User: The target is a MafI family immunity protein from Rhizobium.

Target sequence: MDIENRLTELIRDFGRRLPDECIREYVSLAEHNECAVALENLCTQLYEYDVVPTPGELIVIQELSDGLHQERETWDFLGRADL

Starting minibinder: MSEEAEEAFLKVRRHRMLRAEAEEQGIEVPRGPPEEGSVRALVEDVAEEAARRGLSDEEAMALFRERLEARR

Predicted complex (target, then binder):
Amino acid sequence: MDIENRLTELIRDFGRRLPDECIREYVSLAEHNECAVALENLCTQLYEYDVVPTPGELIVIQELSDGLHQERETWDFLGRADL
Amino acid sequence: MSEEAEEAFLKVRRHRMLRAEAEEQGIEVPRGPPEEGSVRALVEDVAEEAARRGLSDEEAMALFRERLEARR
């Protein structure tokens, strides 16, 4: 399964925790070969909306960030609410 | 990068920058759905306006600081 498909599935997983507009925007970015921008937007809005990813979701975020060659700072603030 | 992606990238960066500025001034910016009239909503409004007007990071910051002061 490629990065785009994994990212799109992850974004839709947050569909009831983030505004539908955000979901549509980030899926559109991913589908137009802008996965890095989509992931960064997703992570920022998860923080802004006080949505704490599950450990499983955080693992997927970490794996996608690594595959897209993004810095840890893109997502590491999402895990601080727990440890 | 498309125009839509550039706009999204700038908006995210400014969101983070403006929240950090408010917190640096000692203003708590609560997380969650933005309430009308809150600083949280102001961050979103300024980021959106800056993207729409093509403002620089410095111009966006100045606009945010002006709006913060006006809300006192």

Every structure and binding outcome here is a computed prediction, not a measurement.

If the binder carries A5R, does its binding get stronger?

Advisor: No, it is predicted to weaken. A5, in the binder's first helix, rests against target E34. With arginine there, no reliable pose emerges, so the spot may be too tight for a long side chain despite the favorable charge.

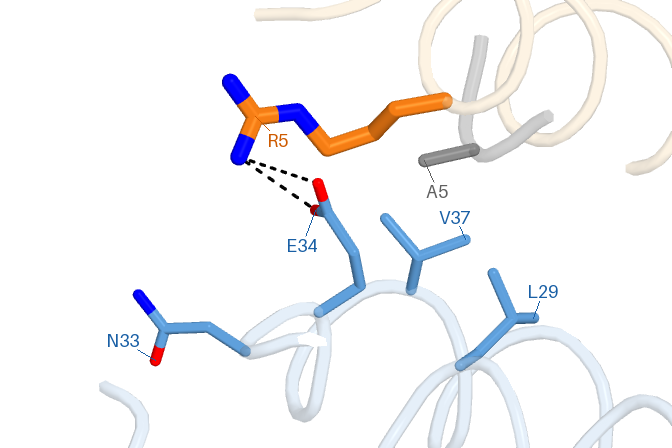
A5R near target L29, E34 and V37, with the old side chain gray, the new one orange and target residues blue. Dashes in these pictures mark polar contacts in a single prediction; the description keeps to bonds found in a majority of the models.

User: Is A8E a gain or a loss for binding?

Advisor: A predicted loss. A8, a helical turn further along, sits against target L29, and the variant cannot be placed with confidence. A charged group probably suits that nonpolar contact poorly.

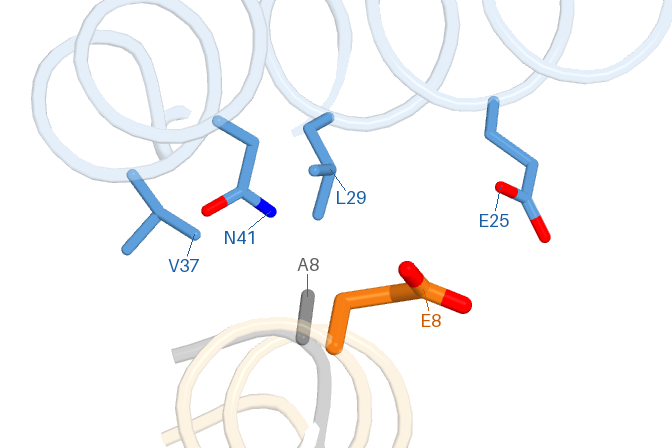
A8E with target E25, L29, V37 and N41.

User: Estimate whether R19Y improves, impairs or maintains binding.

Advisor: It likely impairs modelled binding greatly. R19, in the first helix, lies against target Y47 and forms a salt bridge with E48. Tyrosine cannot supply that charge, which may explain why the variant has no dependable pose.

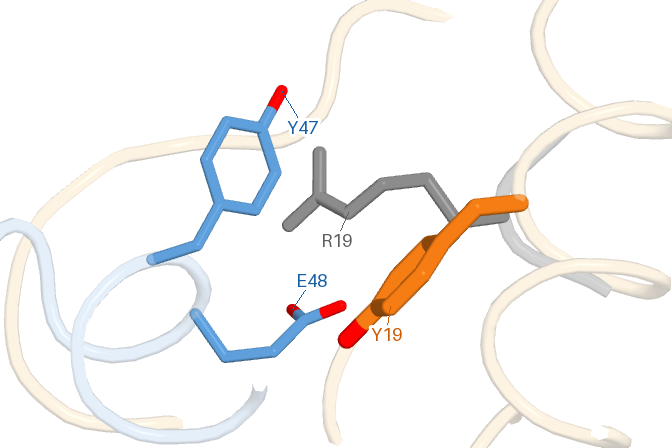
R19Y overlaid on the parent's pose, beside target Y47 and E48.

User: With S2A, V12L, R31E and R40K together, does binding strengthen?

Advisor: No, it is predicted to weaken sharply, leaving the pose uncertain. In the parent, the S2 backbone hydrogen-bonds to target E34, and V12 touches target E40, N41 and T44. Loop residue R31 pairs with target D50, and second-helix R40 with target E48. The charge reversal at 31 is a suspect, but this variant cannot assign blame.

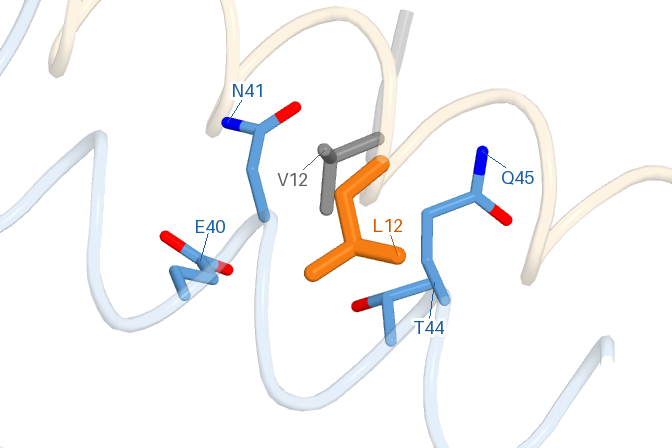
V12L overlaid on the parent's pose, with target E40, N41, T44 and Q45.

User: Does H15R come out as a gain or a loss?

Advisor: A predicted gain, and it becomes the parent. H15, in the first helix, only grazes target Q45 and E48. R15 hydrogen-bonds to target N41 and Q45 and lies against T44 and Q45, while the binder's A8 gains a backbone hydrogen bond to target N41. Arginine's reach and multiple donors seem to suit this polar patch.

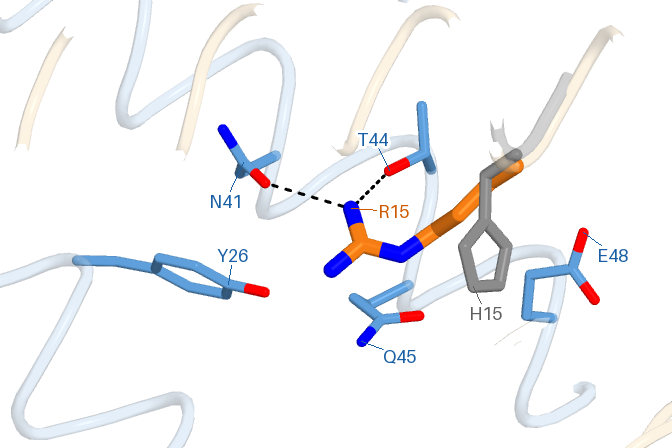
H15R among target N41, T44, Q45 and E48.

User: What is your estimate for R15Y?

Advisor: It likely impairs computed binding severely, so R15 stays. Y15 contacts target T44, Q45 and E48 and still hydrogen-bonds to Q45, and binder R16 gains a bond to target T44. These apparently cannot replace the positive charge and the bond to target N41.

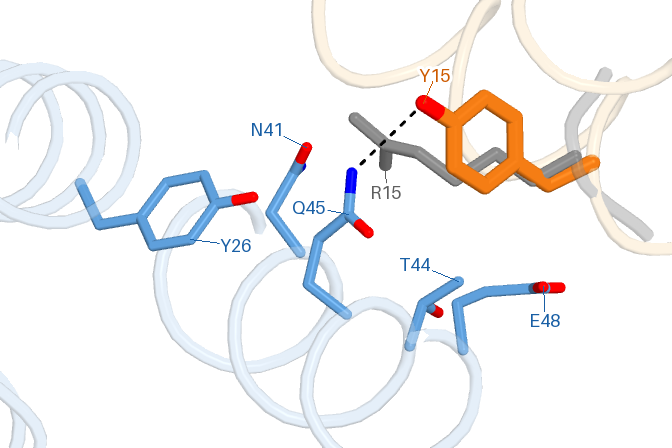
R15Y with target Y26, N41, T44, Q45 and E48.

User: If the binder carries V12N, does it bind more strongly?

Advisor: Yes, much more strongly in the prediction, making this the new parent. V12, in the first helix, simply leans on target E40 and N41. N12 hydrogen-bonds to the target's E40 backbone and to T44, while fitting against N41 and T44. A small amide probably satisfies polar groups that valine cannot. Hydrogen bonds also return from the binder's S2 backbone to target E34 and from binder R16 to target T44.

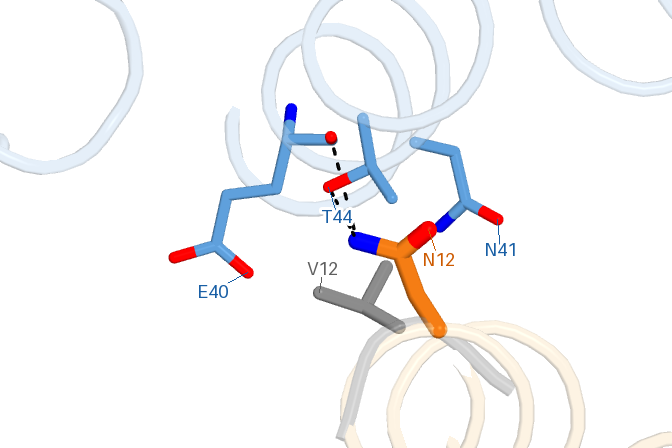
V12N beside target E40, N41 and T44.

User: Is L18F a gain or a loss?

Advisor: Seemingly neither; predicted binding is a wash, and the parent stays. Neither side chain at this first-helix position keeps contact with the target, so the ring has little to add.

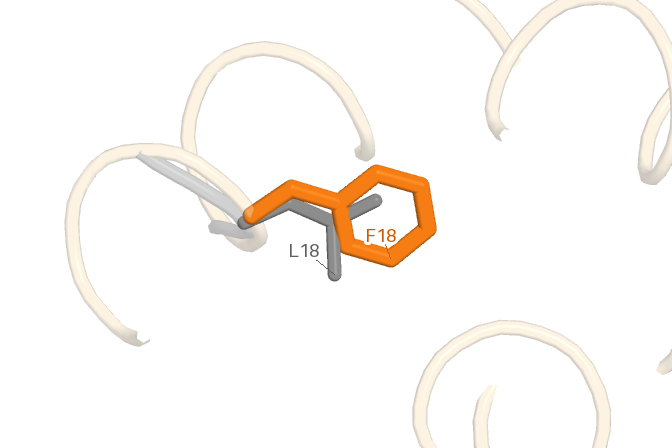
L18F, with no target residue near enough to draw.

User: Estimate the effect of A5H, K11R, R15S and R31L together.

Advisor: They likely impair modelled binding heavily. The binder adopts a different pose, giving up the A5 contact with target E34, the R15 hydrogen bonds, and the salt bridges from K11 to target E25 and R31 to target D50. Now H5 bonds to the target's E48 backbone, L31 meets target E57 and V60, and R11 and S15 hardly engage. No single mutation can be blamed.

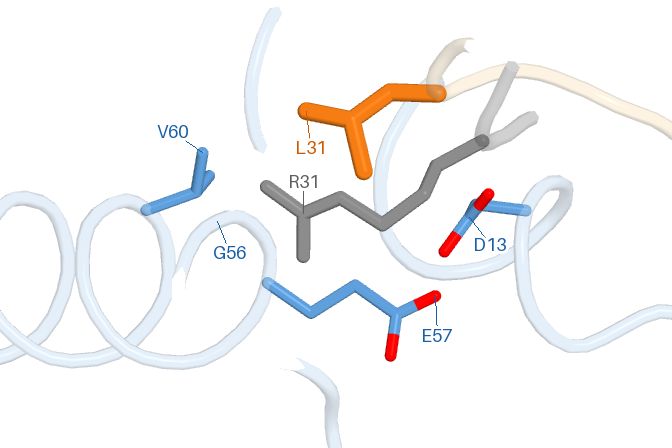
R31L with the parent laid onto the variant's pose, near target D13, G56, E57 and V60.

User: Would F9Y strengthen binding?

Advisor: No, it is expected to stay about the same, so the parent is unchanged. F9, in the first helix, skims target V37, E40 and N41. Y9 settles more firmly against V37, apparently to little effect.

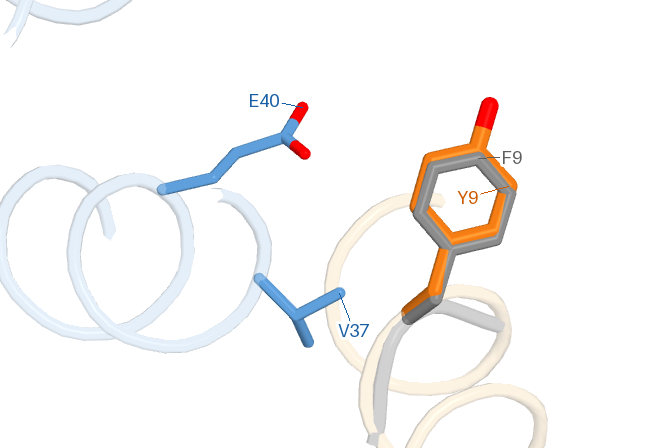
F9Y beside target V37 and E40.

User: Is R31E alone a gain or a loss?

Advisor: A large predicted loss. R31 reaches from the loop to lie against target Y47 and D50, forming a salt bridge with the latter. Glutamate would likely turn that attraction into repulsion, and no convincing pose is found.

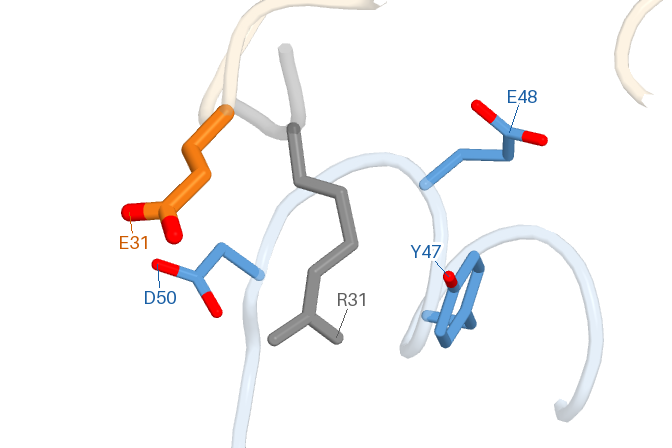
R31E overlaid on the parent's pose, by target Y47, E48 and D50.

User: Do F9Y, R14Y, E24A and E44Q together improve, impair or maintain binding?

Advisor: They likely improve computed binding, and all four enter the parent. In the second helix, E44 only brushes target Q45, whereas Q44 hydrogen-bonds to target Y49. Position 9 remains marginal, and first-helix positions 14 and 24 make no lasting contact before or after. The S2 bond to target E34 and the P33 packing against target Y49 drop out. The new bond, or fewer acids near an acidic target, could explain the gain, but neither is isolated.

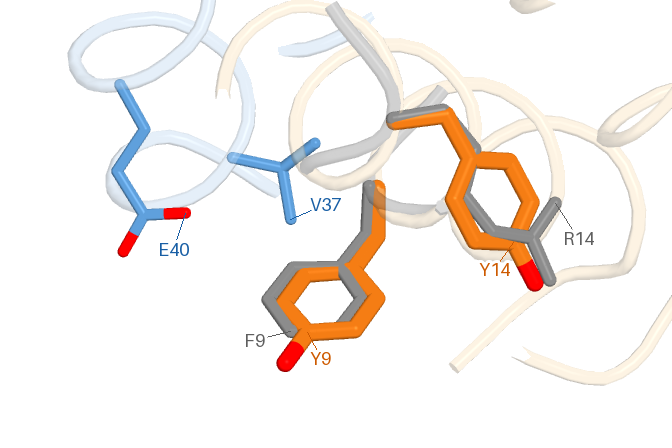
F9Y and R14Y, with target V37 and E40.

User: If the binder carries P33M, does binding get stronger?

Advisor: No, predicted binding holds about level, and P33 stays. This loop proline only glances off target Y49. Methionine makes fuller contact with the ring, without evident benefit.

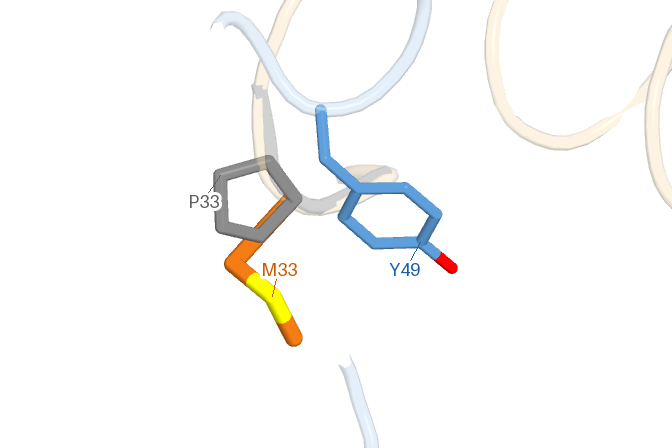
P33M next to target Y49.

User: On this parent, is R15Y a gain or a loss?

Advisor: Again a large predicted loss. Y15 rests against target Q45 and E48 but lacks arginine's hydrogen bonds to target N41 and Q45. Binder N12 also loses its bond to the target's E40 backbone and its packing against T44, suggesting that the ring disturbs its neighbor.

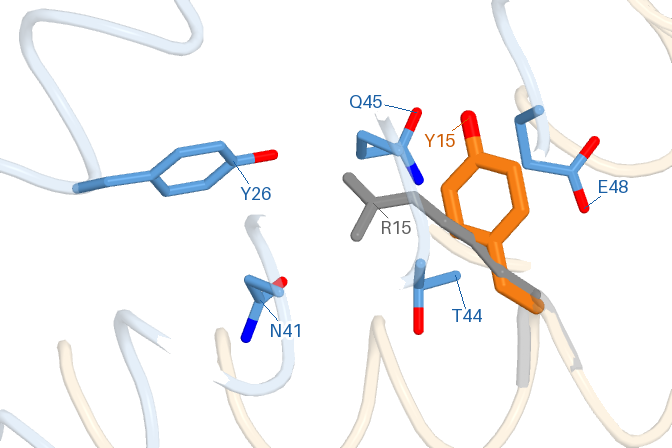
R15Y among target N41, T44, Q45 and E48.

User: Estimate what G32F does to binding.

Advisor: It likely impairs modelled binding badly. Either loop residue makes a backbone-to-backbone hydrogen bond with target E48, and the variant adds contacts from R31 to the target's Y47 backbone and from P33 to target Y49. However, R15 loses its packing against target T44 and its bond to Q45, and binder Q44 loses its bond to target Y49. Replacing flexible glycine may shift how the helices sit.

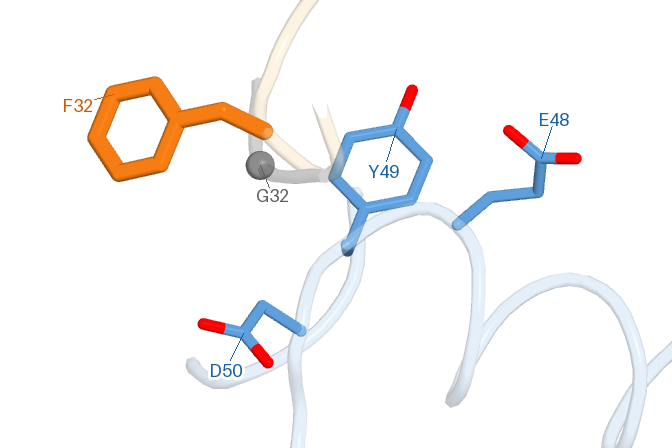
G32F near target E48, Y49 and D50.

User: Would R31W make binding stronger?

Advisor: No, it is predicted to become far weaker. Tryptophan might cover target Y47 as arginine does, but it cannot form the salt bridge to target D50, and the pose is unresolved. Together with R31E, this suggests that the positive charge matters.

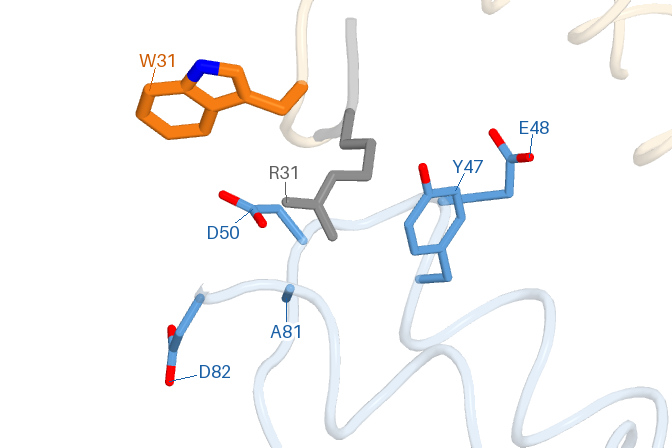
R31W overlaid on the parent's pose, with target Y47, D50, A81 and D82.

User: Is P34W a gain or a loss?

Advisor: A loss, by the prediction. Both loop residues lie against target Y49. The variant gains contacts from Y9 to target V37 and from R31 to the target's Y47 backbone, but sheds the same R15 and Q44 contacts as G32F. Bulk here may likewise unsettle the helices.

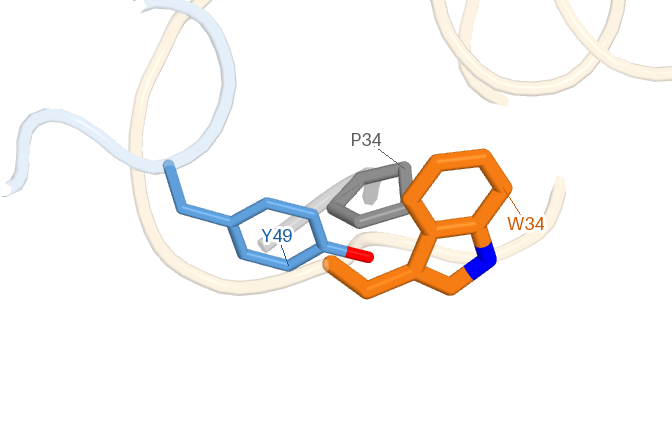
P34W beside target Y49.

User: Does R15W improve, impair or maintain binding?

Advisor: It likely impairs computed binding, so the parent stands. W15 touches target Q45 and E48 and hydrogen-bonds to E48 instead of N41 and Q45. Binder P33 regains target Y49, but N12 loses its bond to the target's E40 backbone, R40 its packing against target E48, and Q44 its bond to target Y49. A ring again seems a poor substitute for arginine's flexible reach.

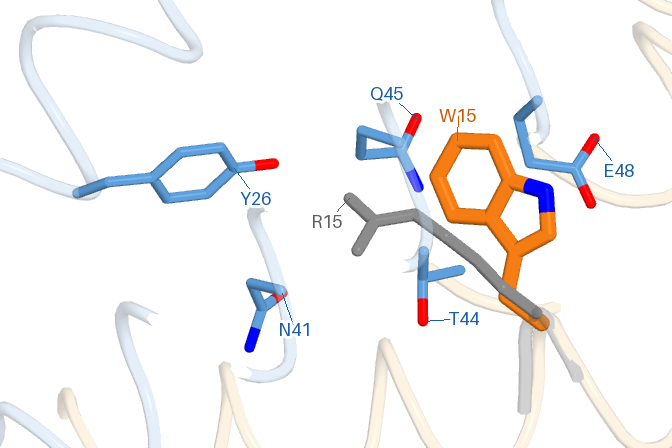
R15W with target Y26, N41, T44, Q45 and E48.

User: Which design is best overall?

Advisor: The one carrying F9Y, V12N, R14Y, H15R, E24A and E44Q. It is predicted to bind far better than the starting design, with a confidently modelled interface.

Final sequence: MSEEAEEAYLKNRYRRMLRAEAEAQGIEVPRGPPEEGSVRALVQDVAEEAARRGLSDEEAMALFRERLEARR

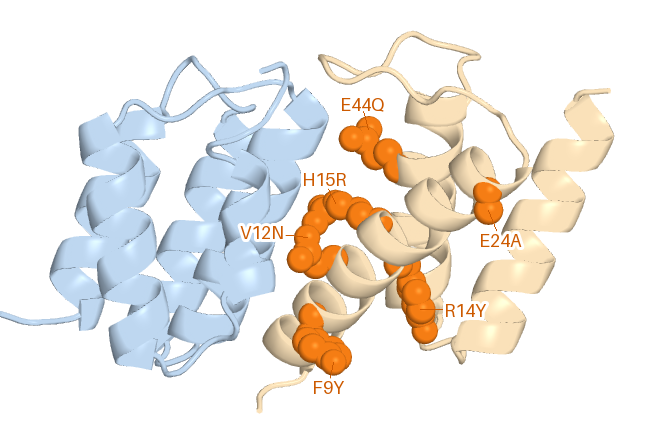
The whole final complex, with the target pale blue, the binder pale orange and side chains that differ from the start as orange spheres.

User: What does this target want from a binder?

Advisor: The predictions favor hydrogen bonding to the target's helical patch of E40, N41, T44 and Q45, through a compact amide at binder position 12 and arginine at 15. Around that patch, they favor positive side chains facing the target's acids: binder K11 at E25, R19 and R40 at E48, and R31 at D50. The case is firmest for R19 and R31, since K11 and R40 change only in combinations.

Small residues appear to suit binder positions 5 and 8, against target E34 and L29. Binder G32 holds the target's E48 backbone, while P34 and Q44 engage target Y49, though the separate value of Q44 is unknown.

The predictions argue against long, charged side chains at binder positions 5 and 8, an acid at 31, and aromatic replacements at 15, 19, 31, 32 and 34. Extra packing at 9 or 33 brings no clear benefit alone, and new contacts seem a poor trade when they cost the hydrogen bonds of N12 or R15.